# Redesigning a minibinder against an AAA family ATPase

The target was an AAA family ATPase from Bacillota.

Target sequence: MIFISGIHSVGKSYFCEQVKSKLGLNAYSASTLISELKHELFKKDKLIADIDGNQGYLLAAVKKLDDIENNYLLDGHLCLLNAQGNVQRISLQTFIDLKPQGILLLTEIPSVIAERRKIRDDIESDISQINIFQNEETAYAEEVSRLLGIPLYISKGADDIDKALKFIDSFAKN

Starting binder: SYFDPANWTDAEVKDMVKILADALGAMERRVAAEGSESEQRRRTRERVRRNLAKVEAEYRRRMLASGTPPDQ

Computed backbone of the complex, before any changes:
């Protein structure tokens, strides 16, 4: 799979819809895969005691998905904002275990992100903190790409969407 | 296929040469470092190589059509 990431309100949902519309590739949310697997196991009254947190559920769901899908996007996090307001990196072990074939990081002008958050969610945002978050995502994406030896593309806003689609398509089909 | 360089702008063709060359370089370095590669990764790397060759050929065709020698 190709791992896709980006800050909240960067436009990931719109991009994933463009990939599905133009390339016929499905995108799966890591959080949705986790919650659906947890709900499925609860419904069967068979919680797996040996699954260690959300990472264990994600890996189990991805293994199932890899058996039935040749090419897809996995929408997840490179970084999260912790309760103290500090940027936290997702563990490198998560990416070692997921074994992505490439990384796509969506970025956008911080003021555009802040405006989207205000219009859509009525959230006031610190533009400086958005910039810090995207810089940390970029630095970590570059580090993960280097350590795993996988391709990376960093998309810079809506003007780059066609190049990001061409990057995805270069992997996707024979 | 959506991947058809003949329908792209000149800027897109130029940019995609670099993007795919960088991607292929990363894949080739991984194979060299690990000494092996899964069948799925091999097919993906070969696909990226073929697509890079298509974009490079289109880039050269446009450079020749404009009277500018290809930068080789």
């Amino acid at each position: 799979m190709i791992f896709i990431s980006g800050i909240h309100s960067v436009g990931k949902s719109y991009f994933c819809e463009q990939v599905k519309s133009k390339l016929g590739l499905n995108a799966y949310s890591a959080s949705t895969l986790i919650s659906e697997l947890k709900h499925e196991l609860f419904k069967k009254d068979k919680l797996i005691a040996d699954i260690d947190g959300n990472q264990g559920y994600l890996l189990a769901a991805v293994k199932k998905l890899d058996d039935i899908e040749n090419n897809y996007l996995l929408d997840g996090h490179l970084c999260l904002l912790n309760a103290q307001g500090n940027v936290q990196r997702i563990s490198l072990q998560t990416f070692i275990d997921l074994k992505p074939q490439g990384i796509l990081l969506l970025t956008e002008i911080p003021s555009v992100i802040a405006e989207r958050r205000k219009i859509r969610d009525d959230i006031e945002s610190d533009i400086s903190q958005i910039n810090i978050f995207q810089n940390e995502e970029t630095a970590y994406a570059e580090e993960v790409s280097r350590l795993l030896g996988i391709p990376l593309y960093i998309s810079k806003g809506a003007d780059d969407i066609d190049k990001a689609l061409k990057f995805i398509d270069s992997f996707a089909k024979n | 296929s959506y991947f058809d360089p003949a329908n792209w702008t000149d800027a897109e063709v130029k940019d995609m040469v670099k993007i795919l060359a960088d991607a292929l370089g990363a894949m080739e370095r991984r194979v060299a470092a690990e000494g092996s590669e899964s069948e799925q990764r091999r097919r993906t790397r070969e696909r990226v190589r073929r697509n890079l060759a298509k974009v490079e050929a289109e880039y050269r065709r446009r450079m020749l059509a404009s009277g500018t020698p290809p930068d080789q």

All structures and binding changes here were computed predictions, not measurements.

## Round 1: M16D+I19Y

The starting binder was the first template, the design to beat. In its first helix, M16 lay against target K163 and K166, and I19 against target Y153, K163 and F167. The M16D+I19Y variant was predicted to be a far weaker binder. It could not be placed reliably on the target. A partly buried charge or an oversized ring may have spoiled the packing, but neither substitution could be blamed alone.

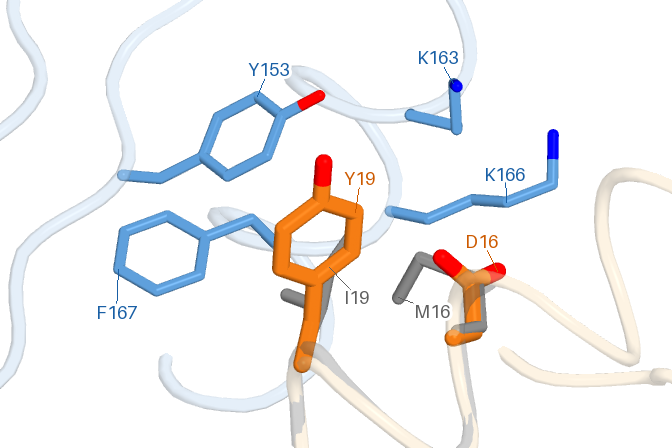
M16D+I19Y laid onto the template's pose near target Y153, K163, K166 and F167, with old side chains gray, new ones orange and target residues blue. Throughout, dashed lines are the polar contacts of just the one model drawn; only those that persist from model to model count as bonds in the text.

## Round 2: I19M

Binder I19, nestled among target Y153, K163 and F167, was next changed alone. With I19M, the binder was expected to bind far less avidly. No dependable pose emerged. Methionine is also hydrophobic, so this site probably favored the compact, branched shape of isoleucine.

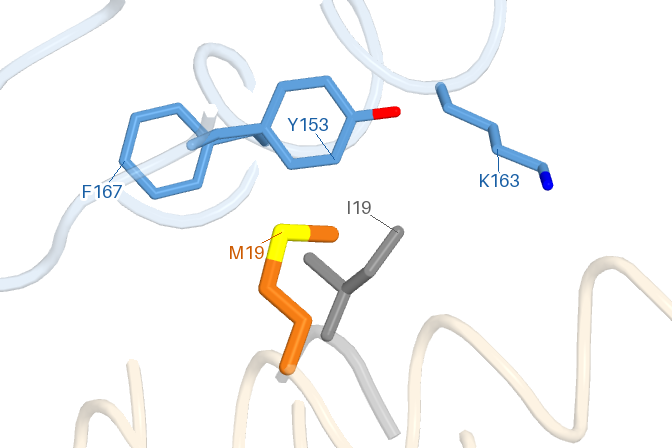
I19M beside target Y153, K163 and F167.

## Round 3: Q40F

Q40, in the binder's second helix, only grazed target N70 and Q101. Once Q40F was introduced, predicted binding became weaker. The pose was uncertain, and such faint original contacts did not explain the loss.

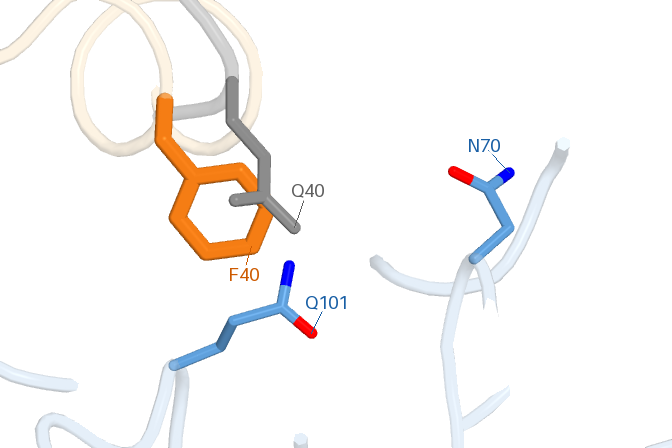
Q40F near target N70 and Q101.

## Round 4: W8Q

W8, in the binder's opening loop, rested on target K166. Here W8Q sharply lowered computed binding. The binder had no well-defined placement. A broad tryptophan ring can cover the hydrocarbon stem of a lysine, which the smaller, polar glutamine probably could not do.

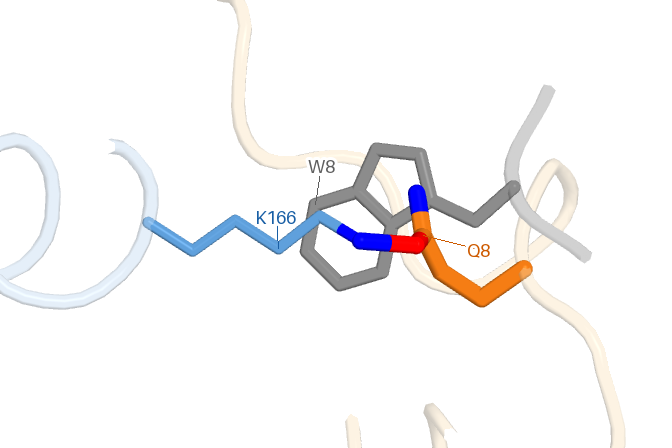
W8Q beside target K166.

## Round 5: A26V

A26, in the binder's first helix, scarcely reached target G149, I150 and P151. Carrying A26V, the binder was predicted to attach more firmly. V26 settled against G149 and I150, while binder M27 lost contact with target F171. Valine's two extra carbons likely filled a gap beside this target loop. The variant became the template.

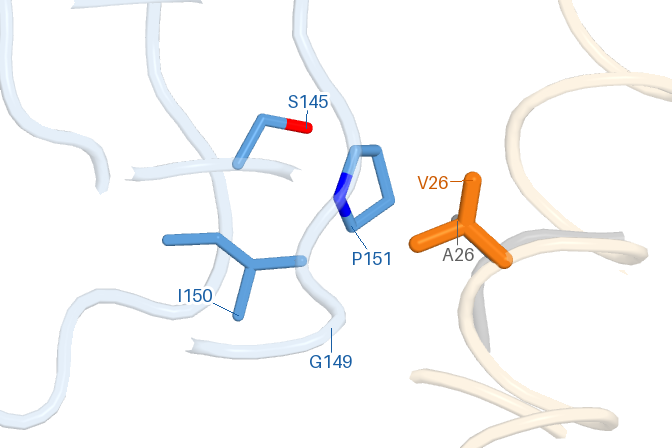
A26V with target S145, G149, I150 and P151.

## Round 6: E12K+R43K

E12, in the binder's first helix, formed a salt bridge with target K166 and sat near the like charge of target D162. Binder R43, in the second helix, had no lasting contact. In the E12K+R43K variant, the modelled hold on the target was much weaker. No trustworthy pose was found. Charge reversal may have turned attraction to K166 into repulsion, although R43K could also have contributed.

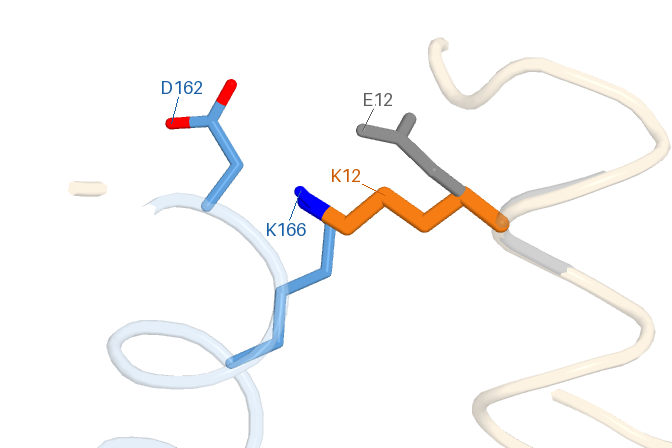
E12K laid onto the template's pose beside target D162 and K166.

## Round 7: I19R+V48Q

Binder I19 now touched target Y153 and K163, while V48, in the binder's second helix, met target F171. Relative to the template, I19R+V48Q gave a far weaker predicted binder. Its placement was unresolved. Both substitutions put polar groups into hydrophobic contacts, and arginine may also have been repelled by K163.

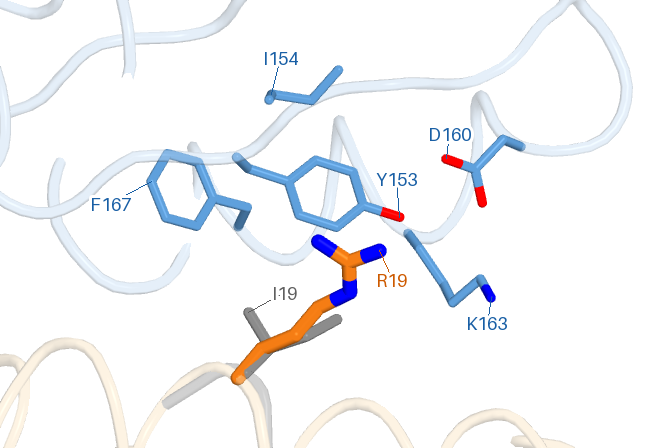
I19R laid onto the template's pose among target Y153, I154, D160, K163 and F167.

## Round 8: F3I+L20R

Binder F3, in the opening loop, lay over target D169 and S170 and hydrogen-bonded to D169 through its backbone. Binder L20 reached S170 from the first helix. With F3I+L20R, the design was expected to bind much less avidly. No reliable complex emerged. Losing the flat ring, crowding the same patch with a charged arginine, or both could have been responsible.

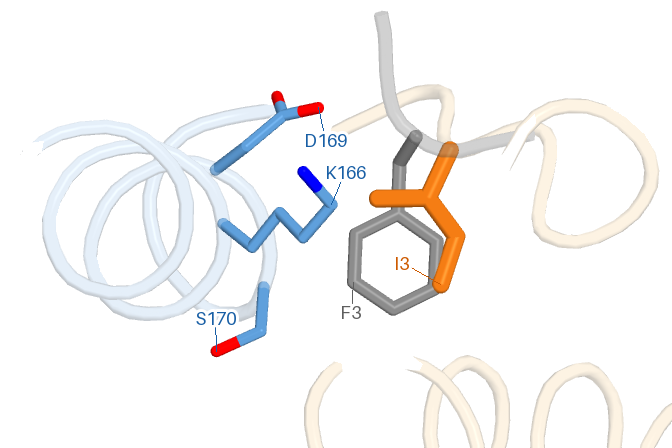
F3I laid onto the template's pose near target K166, D169 and S170.

## Round 9: F3D+V48N

This round replaced binder F3, which covered target D169 and S170, and binder V48, which touched target F171. Once F3D+V48N was introduced, the design became a weaker binder in the prediction. It adopted a different pose, with D3 making no stable contact and N48 hydrogen-bonding to the backbone of target A49. Removing two hydrophobic contacts probably undermined the original arrangement.

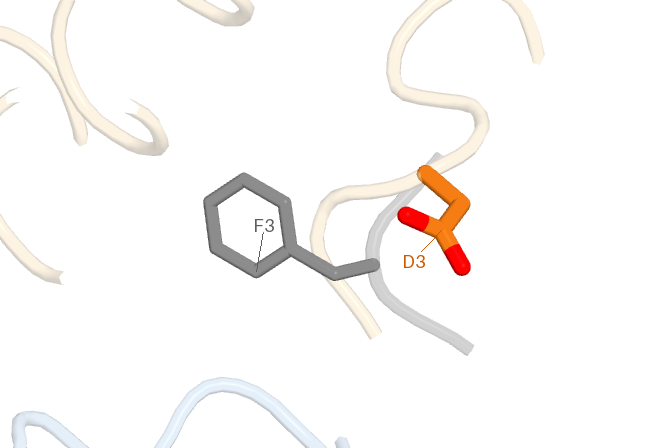
F3D with the template laid onto the variant's pose, and no target residue near enough to draw.

## Round 10: I19R+R47Q

Binder I19 touched target Y153 and K163. R47, in the binder's second helix, lay along target F171 and K173 and hydrogen-bonded to the F171 backbone. Here I19R+R47Q greatly lowered predicted binding. The binder could not be positioned with confidence. Every variant lacking I19 had fared badly, which cast suspicion on I19R and left the effect of R47Q unknown.

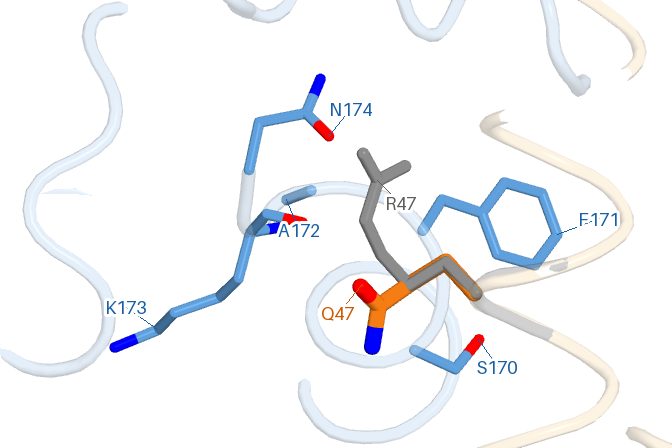
R47Q laid onto the template's pose beside target S170, F171, A172, K173 and N174.

## Round 11: R61K

R61, in the binder's second helix, made no persistent contact with the target. Carrying R61K, the binder was predicted to attach with about equal firmness. K61 made none either, as suited a conservative change outside the interface. The template kept R61.

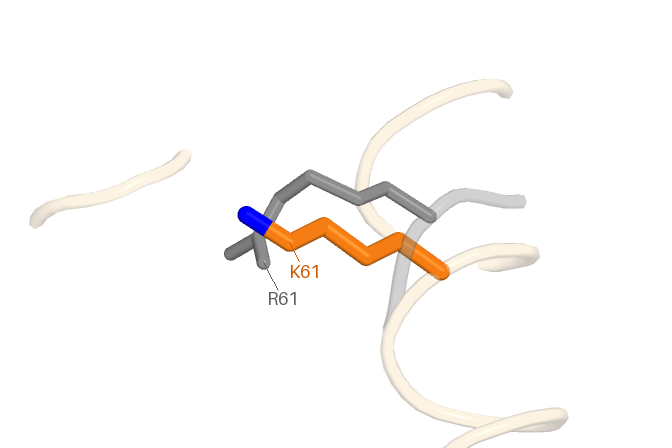
R61K, with no target residue near enough to draw.

## Round 12: W8Q+E12K

Binder W8 and E12 both engaged target K166, one by packing and the other by a salt bridge. In the W8Q+E12K variant, the computed hold was far weaker. No convincing pose remained. This echoed rounds 4 and 6 and suggested that K166 was an important anchor.

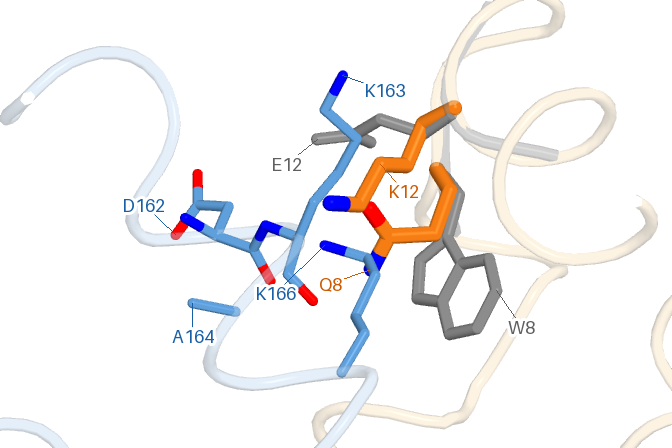
W8Q+E12K laid onto the template's pose near target D162, K163, A164 and K166.

## Round 13: Y2F+N51L

Y2, in the binder's opening loop, touched target K22, L23, L165, K166 and D169 and hydrogen-bonded to target D162. Binder N51, in the second helix, hydrogen-bonded to the backbone of target S170. The Y2F+N51L variant was a stronger predicted binder and became the template.

Both hydrogen bonds gave way to packing, with F2 against target K22, D162, L165 and K166, and L51 against S170. Binder F3 gained contacts with target K22, L23 and K166 but lost its bond to D169, and both F3 and binder L20 let go of S170. The loop may have found a snugger fit, though the gain could not be assigned to either substitution.

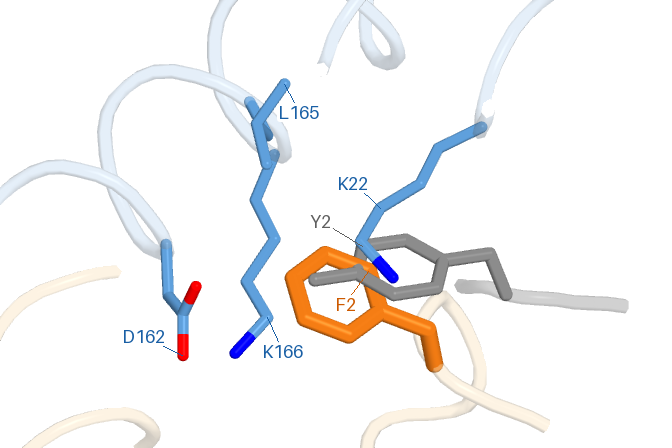
Y2F with the template laid onto the variant's pose, near target K22, D162, L165 and K166.

## Round 14: R49A+L51K

In the binder's second helix, R49 had no regular target partner, and L51 rested on target S170. With R49A+L51K, the binder was expected to bind more avidly, and both substitutions entered the template.

Binder A49 stayed out of contact. K51 kept the packing on S170 and added hydrogen bonds to the backbones of target D169 and A172. Binder F2 traded target D162 for L23 and D169, while binder F3 left target K22 and L23 and regained its bond to D169. Lysine plausibly helped by combining a hydrocarbon stem with an amine that reached backbone carbonyls, but this round could not separate it from R49A.

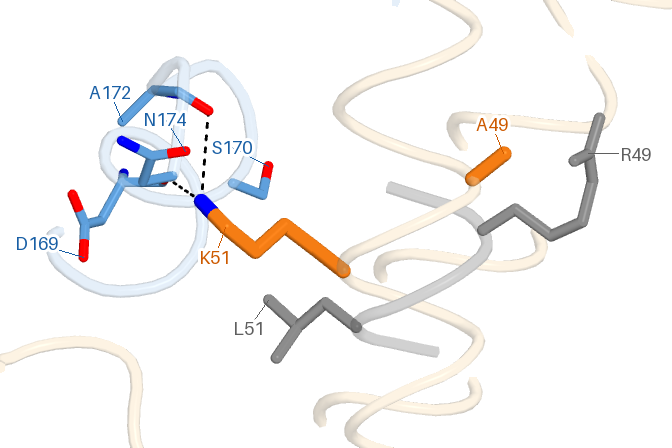
R49A+L51K with target D169, S170, A172 and N174.

## Round 15: K51N

Binder K51, which touched target S170 and bonded to D169 and A172, was returned to its original asparagine. Once K51N was introduced, modelled binding became weaker. N51 touched S170 and hydrogen-bonded to its backbone, but missed the other two partners. At target F171, binder R47 exchanged packing for a backbone hydrogen bond, and binder V48 gained contact. This single substitution showed that lysine itself was favored over asparagine, probably for its reach and charge, so K51 stayed.

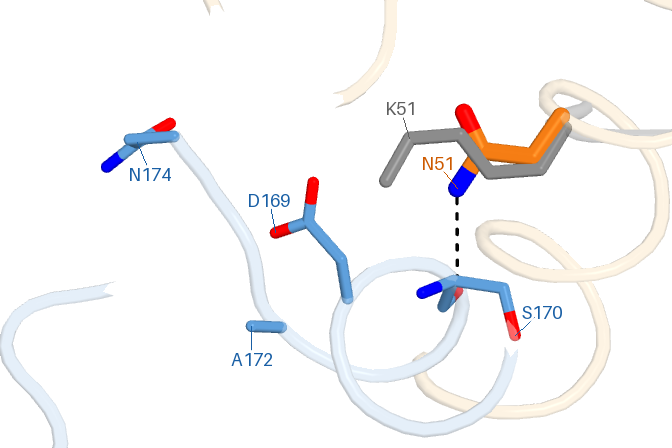
K51N with target D169, S170, A172 and N174.

## Round 16: V26R

Binder V26 sat against target G149 and I150. Carrying V26R, the binder was predicted to attach about as firmly as before. R26 formed a salt bridge with target E142, hydrogen-bonded to S145 and lay against I150 and L152, while binder V48 gained contact with target F171. The cost of stripping water from a flexible arginine and fixing it in place may have offset the new bonds. The template kept V26.

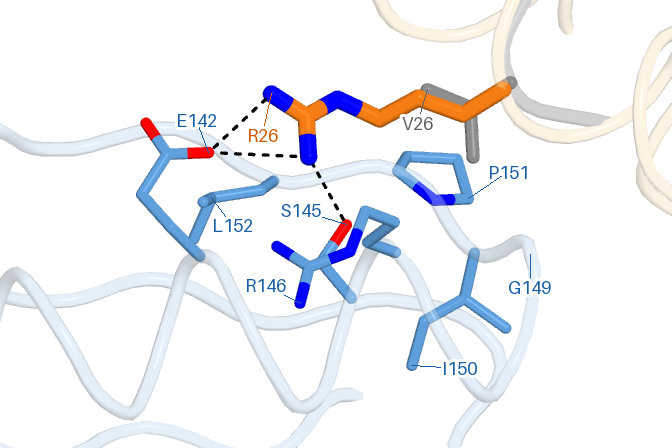
V26R among target E142, S145, R146, G149, I150, P151 and L152.

## Round 17: E12D

Binder E12 paired with target K166 while lying near the acidic target D162. In the E12D variant, the predicted hold was essentially unchanged. D12 kept the salt bridge without the close approach to D162, and binder I19 lost contact with target K163. Negative charge seemed to matter more than length. The substitution was not carried forward.

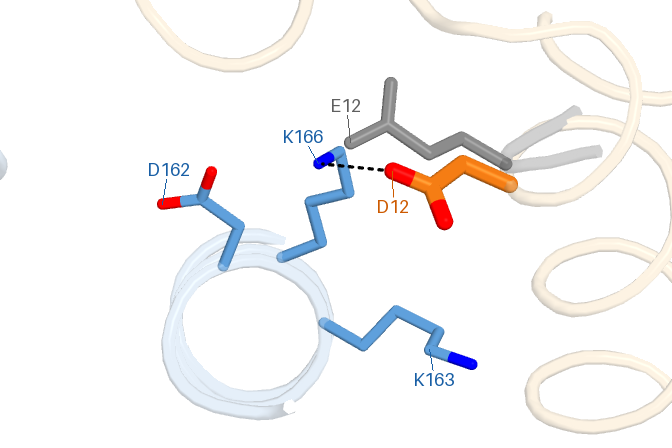
E12D beside target D162, K163 and K166.

## Round 18: F2E

Binder F2 touched target K22, L23, L165, K166 and D169. Here F2E kept computed binding roughly steady. E2 had no lasting contact, binder F3 lost its backbone bond to D169, and binder I19 lost contact with target K163. The contacts did not explain this tolerance, a reminder that a residue with many neighbors can still be dispensable. The template kept F2.

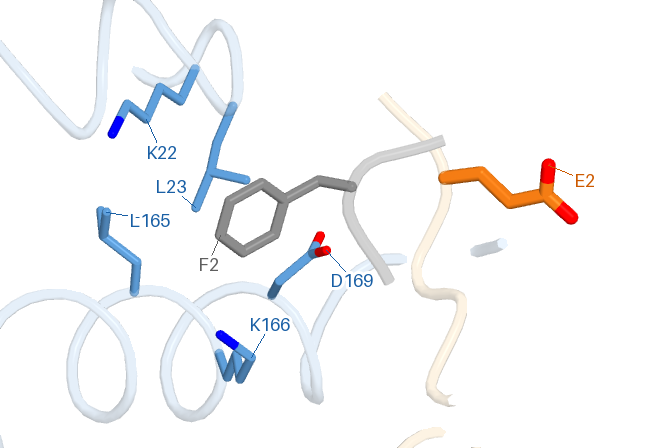
F2E near target K22, L23, L165, K166 and D169.

## The final design: Y2F+A26V+R49A+N51K

The best design was the one from round 14. It had a confidently modelled interface and was predicted to bind far more strongly than the starting binder.

Final sequence: SFFDPANWTDAEVKDMVKILADALGVMERRVAAEGSESEQRRRTRERVARKLAKVEAEYRRRMLASGTPPDQ

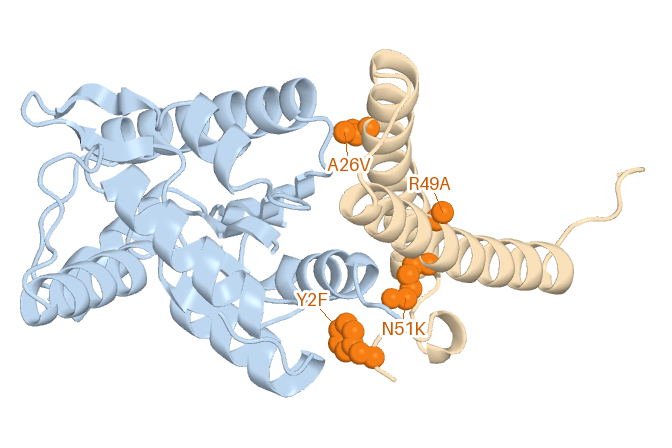
The whole final complex, with the target pale blue, the binder pale orange and side chains that differ from the start as orange spheres.

## What this target wanted from a binder

The predictions favored a binder that gripped the target helix running through K163, K166 and F171. The clearest requirements were binder W8, a large ring against target K166, and binder I19, a branched hydrophobe beside target Y153. An acid at binder position 12, either glutamate or aspartate, supplied a salt bridge to K166. Hydrophobic binder residues F3, M16, L20 and V48, along with R47, appeared worth keeping, although they were changed only in pairs. Binder D15, A23, M27, R30 and T44 also made contacts but went untested.

The predictions also favored a side chain at binder position 26 large enough to reach target I150, with valine and arginine doing about equally well, and a lysine at position 51 to bond to the backbone near the target's C terminus. Binder position 2 tolerated glutamate, and position 61 tolerated lysine. The changes to avoid were replacing I19, even with methionine, exchanging W8 for a smaller polar residue, and placing phenylalanine at position 40. Paired substitutions further argued against reversing the charge at position 12 or making the hydrophobic contacts at positions 3, 16, 20 and 48 polar.